Client: What surface does this nanobody cover on its target, a PPC domain-containing protein from the Parcubacteria group?

Consultant: It lies across several strands, reaching a helix and nearby loops. The surface mixes hydrophobic side chains with charged ones. The structures and binding effects are plausible, but all are predicted rather than measured.

Client: Here is the target: MQVIASHGNQFVFNLARGEELFETLLSWCKENNIAGATLTGLGAADELELAYYHLPTQTYERHQINEEVEILSLNGNLGTLKGEKMLHIHGVFGKRDLSTFGGHLFRLRVSGACEIHLTVLPAPLNRSFDEKTGLNLLCRM

And the starting nanobody: QVQLVETGGGLVQPGGSLRLSCTASGFTFSVFDMTWYRQAPGKQRELVAVINARGTSTNYTDSVRGRFTISRDNTKNMVYLQMNSLKPEDTAVYYCNVPEIFSWGQGTQVTVSS

Modelled complex:
């Protein structure tokens, strides 16, 4: 991963072919002591895992996609849950026929490139487990 | 440090059974969903099974549904994969994982061969 630009609390990254989005971003955030951030992104991927959260069963319905796709939109944040840094990302993707699909993102391998804009927040984004939803929700400390 | 350590792999004949274990440490295990993945030589890593944080719901990839059972023990920080009716196609390295915090173990080899 290459830091293309850095301006105050703003960072632009380029992820290269073969890099995994979560591994690469979390590693950088840990090394740079990022306590909270927002992010957006676009690019191309050739392997990803998406999910739909089924609230009645409190579990993710996971789908693996092993084909070349456009990354039309990534939206997410970096937070902290019980002392661990955690990425929460949703994405929208385009197939070769330009049909679109999306969901909660668990894994993404970069194919052509992936461009990430990250905004560092002055304070942590804290998460805690919510019994009612089974989700690790953003919370006030 | 977040650590996931897989054990229980080995060589087994077709139709046989194995039970994989994953020991988790260094994080609050009970608030995360847990996942088993596998990777065969020359293939992409694939999802095998998922279990939610509370252990009340599970899901499986079609190729293992009815043969594999995922379970967890939140008092021991353990996740398990019971693998029955094993086939040569199940030969792979098996990993437990928490994708959202990007934690992978080294995996455990399962080989199904006559």
């Amino acid at each position: 991963m290459q830091v293309i630009a850095s301006h105050g609390n703003q960072f632009v990254f380029n992820l290269a072919r073969g890099e995994e989005l979560f591994e690469t971003l979390l590693s950088w955030c840990k090394e740079n002591n990022i306590a909270g951030a927002t992010l957006t992104g676009l690019g191309a991927a050739d392997e990803l895992e998406l999910a739909y959260y089924h609230l009645p069963t409190q579990t993710y319905e996971r789908h693996q996609i092993n084909e070349e796709v456009e990354i039309l939109s990534l939206n997410g944040n970096l937070g902290t849950l019980k002392g661990e840094k955690m990425l929460h990302i949703h994405g929208v993707f385009g197939k070769r026929d330009l049909s679109t699909f999306g969901g909660h993102l668990f894994r993404l391998r970069v194919s052509g490139a992936c461009e990430i804009h990250l905004t560092v927040l002055p304070a942590p984004l804290n998460r805690s487990f919510d019994e009612k939803t089974g989700l690790n929700l953003l919370c006030r400390m | 440090q977040v650590q996931l350590v897989e054990t229980g792999g080995g060589l087994v004949q077709p139709g046989g059974s194995l039970r994989l274990s994953c020991t988790a440490s260094g994080f609050t295990f009970s608030v995360f969903d847990m996942t088993w993945y596998r990777q065969a030589p020359g293939k992409q890593r694939e999802l095998v099974a998922v279990i939610n944080a509370r252990g009340t719901s599970t899901n499986y990839t079609d190729s293992v549904r009815g043969r594999f059972t995922i379970s967890r023990d939140n008092t021991k920080n353990m996740v398990y994969l019971q693998m029955n009716s094993l086939k040569p196609e199940d030969t792979a390295v098996y990993y437990c994982n928490v994708p959202e915090i990007f934690s992978w173990g080294q995996g455990t080899q399962v080989t199904v061969s006559s």

Numbering runs sequentially along each chain, with no antibody scheme. Each round is compared with the current lead, initially this sequence. What about V50F, in CDR2, where valine rests against the target's Arg62?

Consultant: The calculation is essentially indifferent, so valine stays. Phenylalanine keeps Arg62 and reaches the target's Tyr60, but the binder's Ser57 loses the target's Thr57, perhaps offsetting the gain.

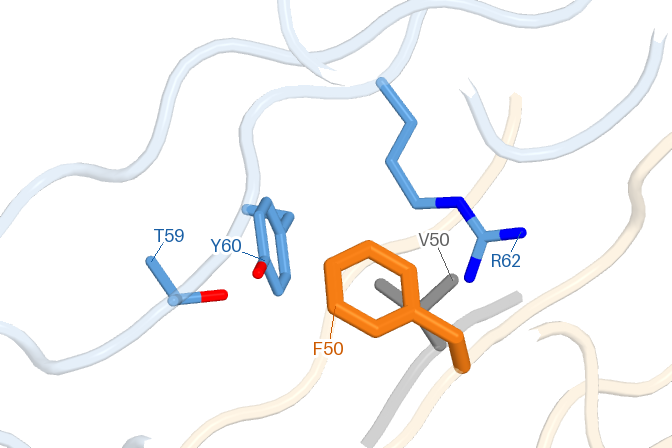
V50F, with the old side chain gray, the new one orange, and the target's Thr59, Tyr60 and Arg62 blue. The close-ups each come from a single predicted structure, whose polar contacts are dashed; only those that persist from model to model count as bonds in the text.

Client: And E100Y, in CDR3? Glutamate touches the target's Met86 and Phe106 and bonds backbone to backbone with Leu87.

Consultant: That swap is disfavored by the calculation. Tyrosine gains a hydrogen bond to the target's His104, but the Leu87 bond goes, as does the binder Val31's bond to the target's Asn136. The ring may displace the loops.

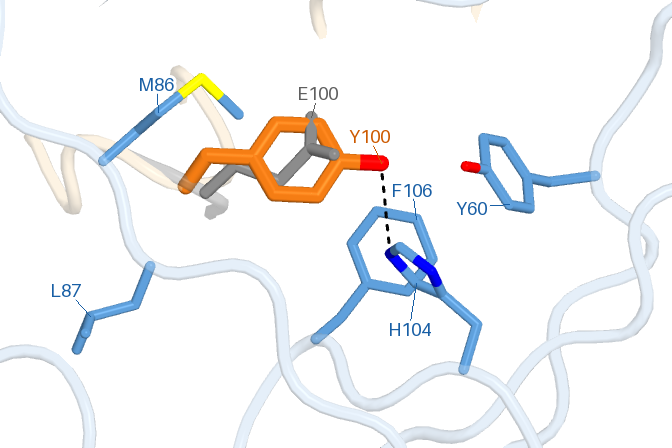
E100Y beside the target's Met86, Leu87, His104 and Phe106.

Client: What does V50K do to the valine beside the target's Arg62?

Consultant: The calculation strongly disfavors it, and no reliable bound arrangement emerges. Putting a positive charge next to arginine is a likely cause.

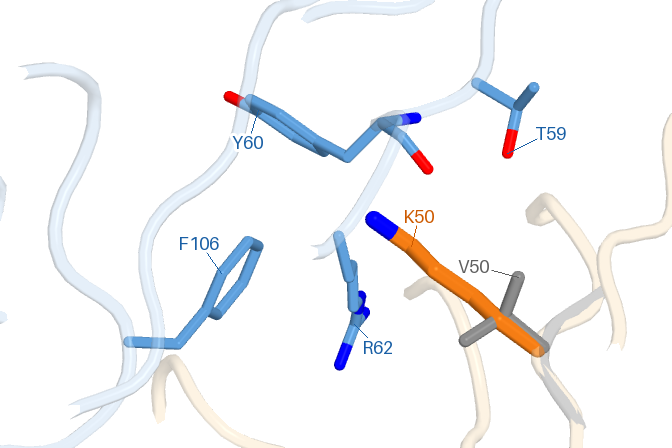
V50K overlaid on the current lead's pose, with the target's Tyr60 and Arg62.

Client: In CDR3, Ile101 only grazes the target's Leu26, Lys30, Glu84, Lys85 and Met86. How does I101Q fare?

Consultant: It is disfavored. Glutamine grazes most of the same residues, while hydrogen bonds vanish elsewhere, including the binder Thr35's to the target's Arg62. Isoleucine may help shape the loop, though its light contacts don't explain the result.

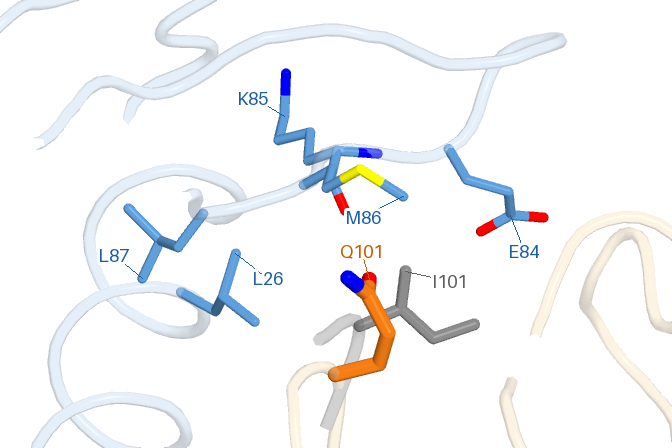
I101Q near the target's Leu26, Glu84, Lys85 and Met86.

Client: And I101Y, at that same lightly touching position?

Consultant: Heavily disfavored by the calculation, which cannot place the binder with confidence. Along with glutamine, this suggests the site suits a compact, nonpolar side chain.

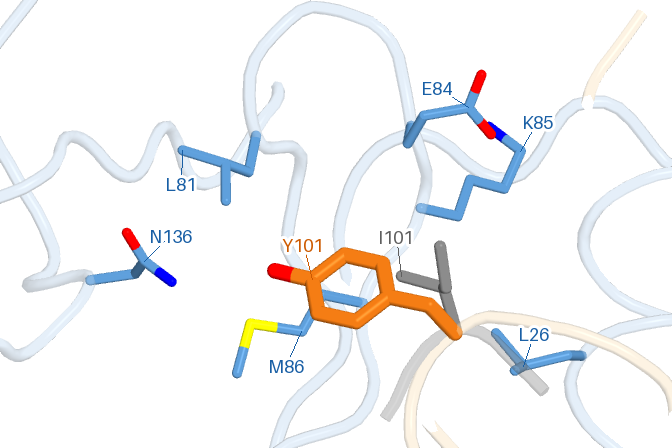
I101Y among the target's Leu26, Leu81, Lys85 and Met86.

Client: What about T56V+I101N? The binder's Thr56, in CDR2, has no lasting target contact, and Ile101 has just those glancing ones.

Consultant: The pair is strongly disfavored, leaving the binding position uncertain. Asparagine would fit the pattern of poorly tolerated isoleucine replacements, but the two swaps' effects can't be separated.

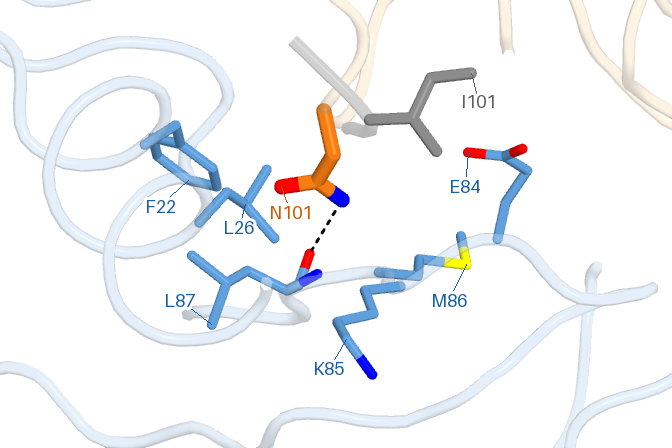
I101N with the target's Phe22, Leu26, Lys85 and Met86.

Client: How about V50W, again replacing the valine against the target's Arg62?

Consultant: This is favored by the calculation and becomes the current lead. Tryptophan lies against Arg62 and hydrogen-bonds to the backbone of the target's Tyr60. The binder's Thr35 and Leu47 also gain packing, on the target's Arg62 and Glu49 respectively. An aromatic face suits arginine, but phenylalanine offers that too, so the difference may be tryptophan's larger ring and its NH donor.

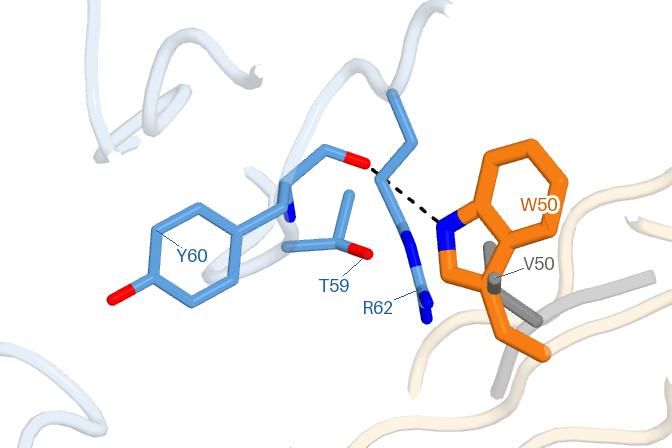
V50W next to the target's Thr59, Tyr60 and Arg62.

Client: In this lead, Glu100 touches the target's Met86 and hydrogen-bonds to Asn136. What happens with E100G?

Consultant: The calculation disfavors it sharply and finds no dependable complex. Glycine removes the side chain and probably loosens CDR3. Since tyrosine also does poorly, filling the space seems insufficient.

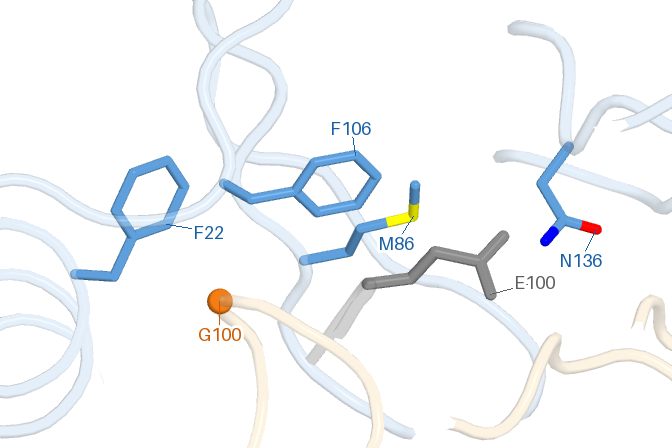
E100G overlaid on the current lead's pose, with the target's Met86, Phe106 and Asn136.

Client: And F32W+S57G? The binder's Phe32, in CDR1, contacts the target's Leu81, and its Ser57, in CDR2, contacts the target's Thr59.

Consultant: Together they are favored, and both carry forward. Tryptophan spreads over the target's Leu81, Glu84 and Met86, while glycine only brushes its Thr57 and Thr59. The binder's Ala53 loses the target's Phe129. Broader hydrophobic coverage could explain the gain, but neither swap can be credited alone.

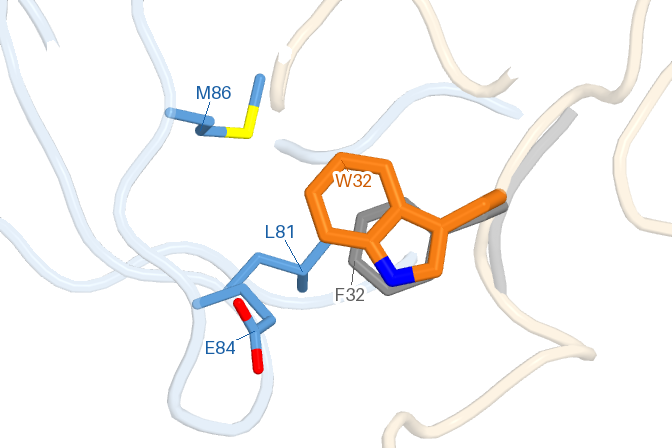
F32W with the target's Leu81, Glu84 and Met86.

Client: The binder's Thr35 both packs against and hydrogen-bonds to the target's Arg62. What of T35Q?

Consultant: It comes out disfavored. Glutamine keeps the bond but loses the packing. The binder's Tyr37 also loses its bond to Arg62, and Trp50 its bond to the target's Tyr60. A longer side chain probably disturbs this close-fitting cluster.

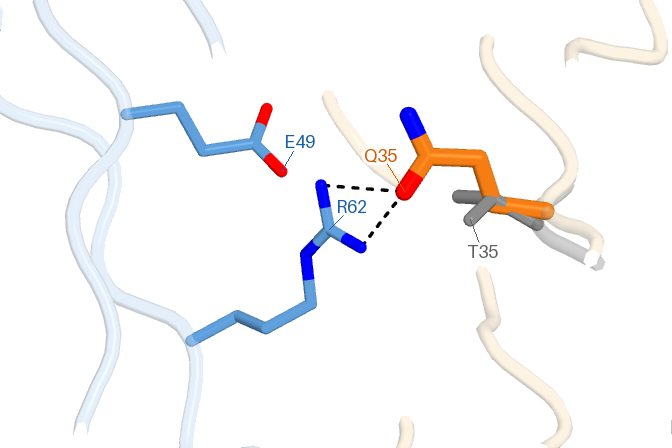
T35Q beside the target's Glu49 and Arg62.

Client: In CDR2, Arg54 rests on the target's Phe129 and forms a salt bridge with Glu131. How does R54W compare?

Consultant: The calculation disfavors the swap. Tryptophan touches both residues but cannot pair with the negative charge, and that loss likely outweighs what the ring offers.

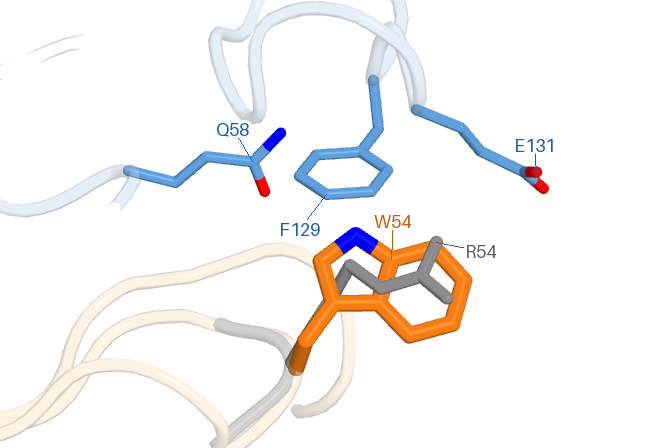
R54W with the target's Gln58, Phe129 and Glu131.

Client: What about G57Y, where the binder's glycine skims the target's Thr57 and Thr59?

Consultant: Tyrosine is disfavored, even though it packs against both threonines. The added contacts don't explain that; the loop may benefit from glycine's small size or backbone freedom.

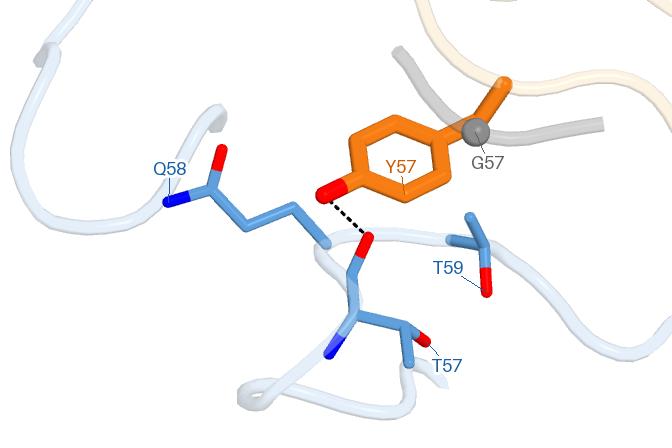
G57Y near the target's Thr57, Gln58 and Thr59.

Client: And G57L, replacing the same barely engaged glycine?

Consultant: The calculation disfavors that one by a wide margin. Leucine contacts the target's Gln58 and Thr59, but farther away the binder's Val31, Thr35 and Leu47 each lose an interaction. Bulk here may shift the whole nanobody.

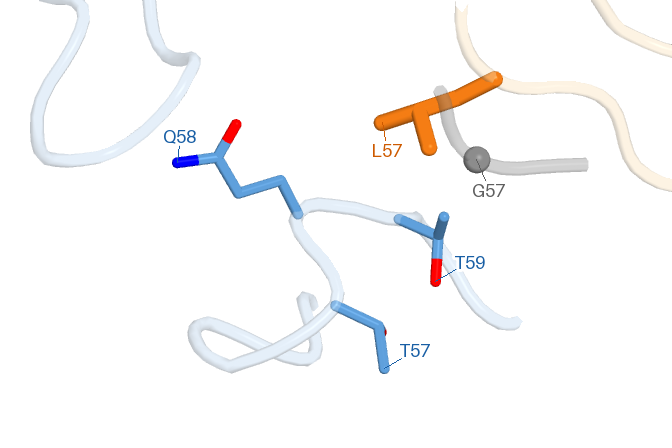
G57L against the target's Thr57, Gln58 and Thr59.

Client: How about G57P+F102K? Besides that glycine, it replaces Phe102 in CDR3, which sits against the target's Glu20, Phe22 and Glu23.

Consultant: This combination is strongly disfavored. Proline makes no persistent contact. Lysine touches the target's Phe22, Glu23 and Leu26 and bonds to the backbone of Phe106, without a salt bridge to either glutamate. Binder contacts with the target's Arg62 and Gln64 are lost too. A stiffened CDR2, the missing aromatic ring, or both could be responsible.

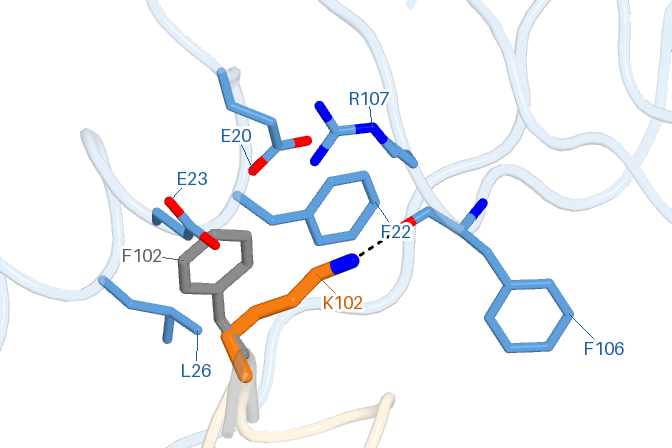
F102K among the target's Glu20, Phe22, Glu23, Leu26 and Phe106.

Client: What does F102Y do at that patch of the target's Glu20, Phe22 and Glu23?

Consultant: It is favored by the calculation and joins the current lead. Tyrosine preserves the packing and adds a hydrogen bond to Glu23, while the binder's Leu47 gains packing on the target's Gln64. A ring with a hydroxyl seems well matched to an aromatic patch edged with acids.

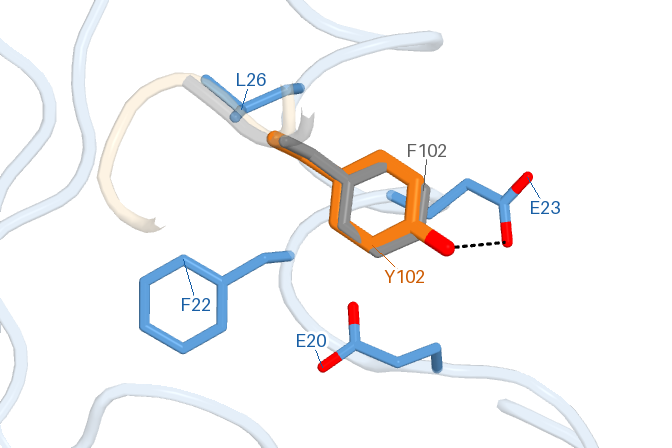
F102Y with the target's Glu20, Phe22, Glu23 and Leu26.

Client: And V31S+E100L? In CDR1, Val31 touches the target's Leu81 and Phe129, and its backbone bonds to Asn136. The binder's Glu100 again touches Met86 and Phe106, with its backbone bond to Leu87.

Consultant: The calculation heavily disfavors the pair. Serine keeps only Leu81, and leucine retains the packing without the Leu87 bond. Losing those backbone hydrogen bonds probably matters, though each swap's share is unknown.

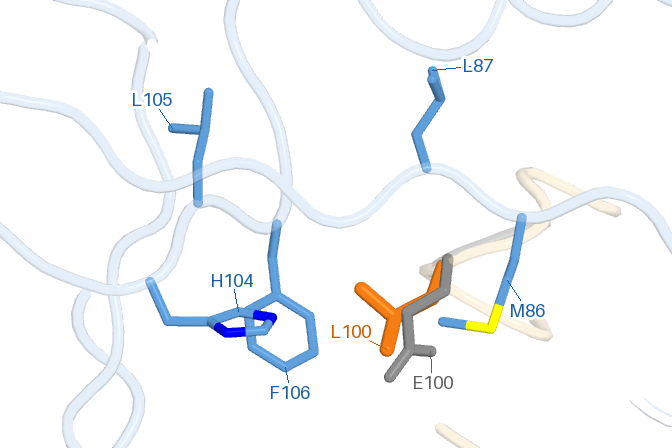
E100L beside the target's Met86, Leu87, His104 and Phe106.

Client: What about R54F+G57P? The binder's arginine holds the target's Phe129 and Glu131, and its glycine lightly touches the target's Thr57 and Thr59.

Consultant: These swaps together are disfavored. Phenylalanine contacts the target's Phe129, Glu131 and Gly134, and proline meets both threonines, but the salt bridge is gone. That echoes R54W, although proline may contribute.

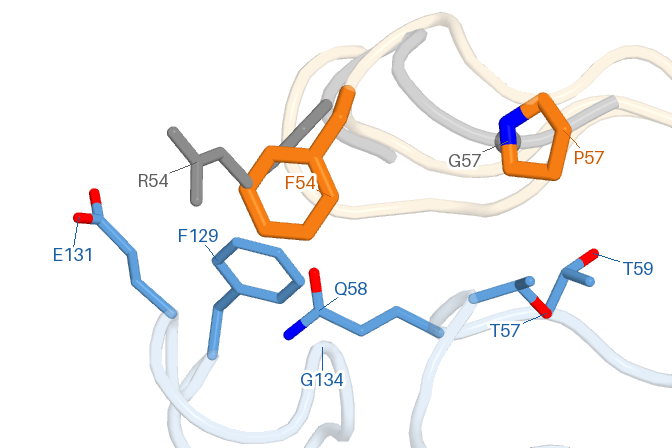
R54F+G57P with the target's Thr57, Thr59, Phe129, Glu131 and Gly134.

Client: Which design comes out best overall?

Consultant: The one carrying F32W+V50W+S57G+F102Y. The calculation favors it greatly over the start and is confident of its interface, though whether it really binds is unknown.

Its sequence is: QVQLVETGGGLVQPGGSLRLSCTASGFTFSVWDMTWYRQAPGKQRELVAWINARGTGTNYTDSVRGRFTISRDNTKNMVYLQMNSLKPEDTAVYYCNVPEIYSWGQGTQVTVSS

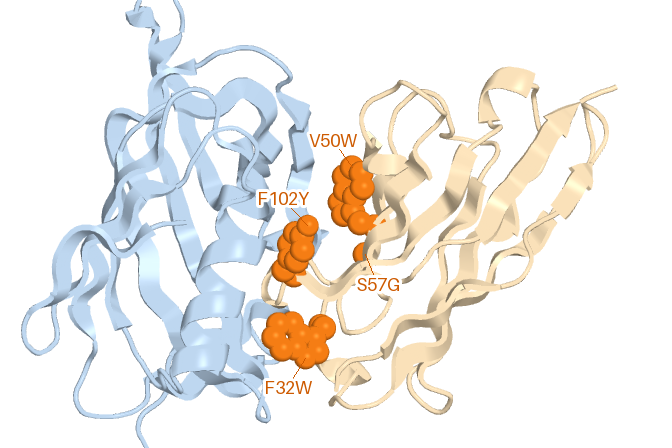
The final complex, with the target pale blue, the binder pale orange, and side chains that differ from the start as orange spheres.

Client: So what does this target want from a binder?

Consultant: The predictions favor aromatic side chains where they match the local chemistry. That means binder Trp50 against the target's Arg62, bonding to the Tyr60 backbone, and binder Tyr102 against Phe22, bonding to Glu23. Binder Trp32 over the target's Leu81 and Met86 also fits, though it is favored only in company with Gly57.

They also favor keeping the binder's short, polar Thr35 at the target's Arg62, and its positive Arg54 at Glu131. Binder Glu100 and Val31 anchor the loops through packing and backbone bonds to the target's Leu87 and Asn136, while Ile101 is best left compact and nonpolar. The framework's Tyr37, Gln44, Arg45 and Leu47 hold the target's surface from Glu49 to Arg62, Gln64 and Asn66, though no swap probes them.

The predictions argue against a positive charge at binder position 50, bulk at 57, and trading a salt bridge or backbone bond for extra packing.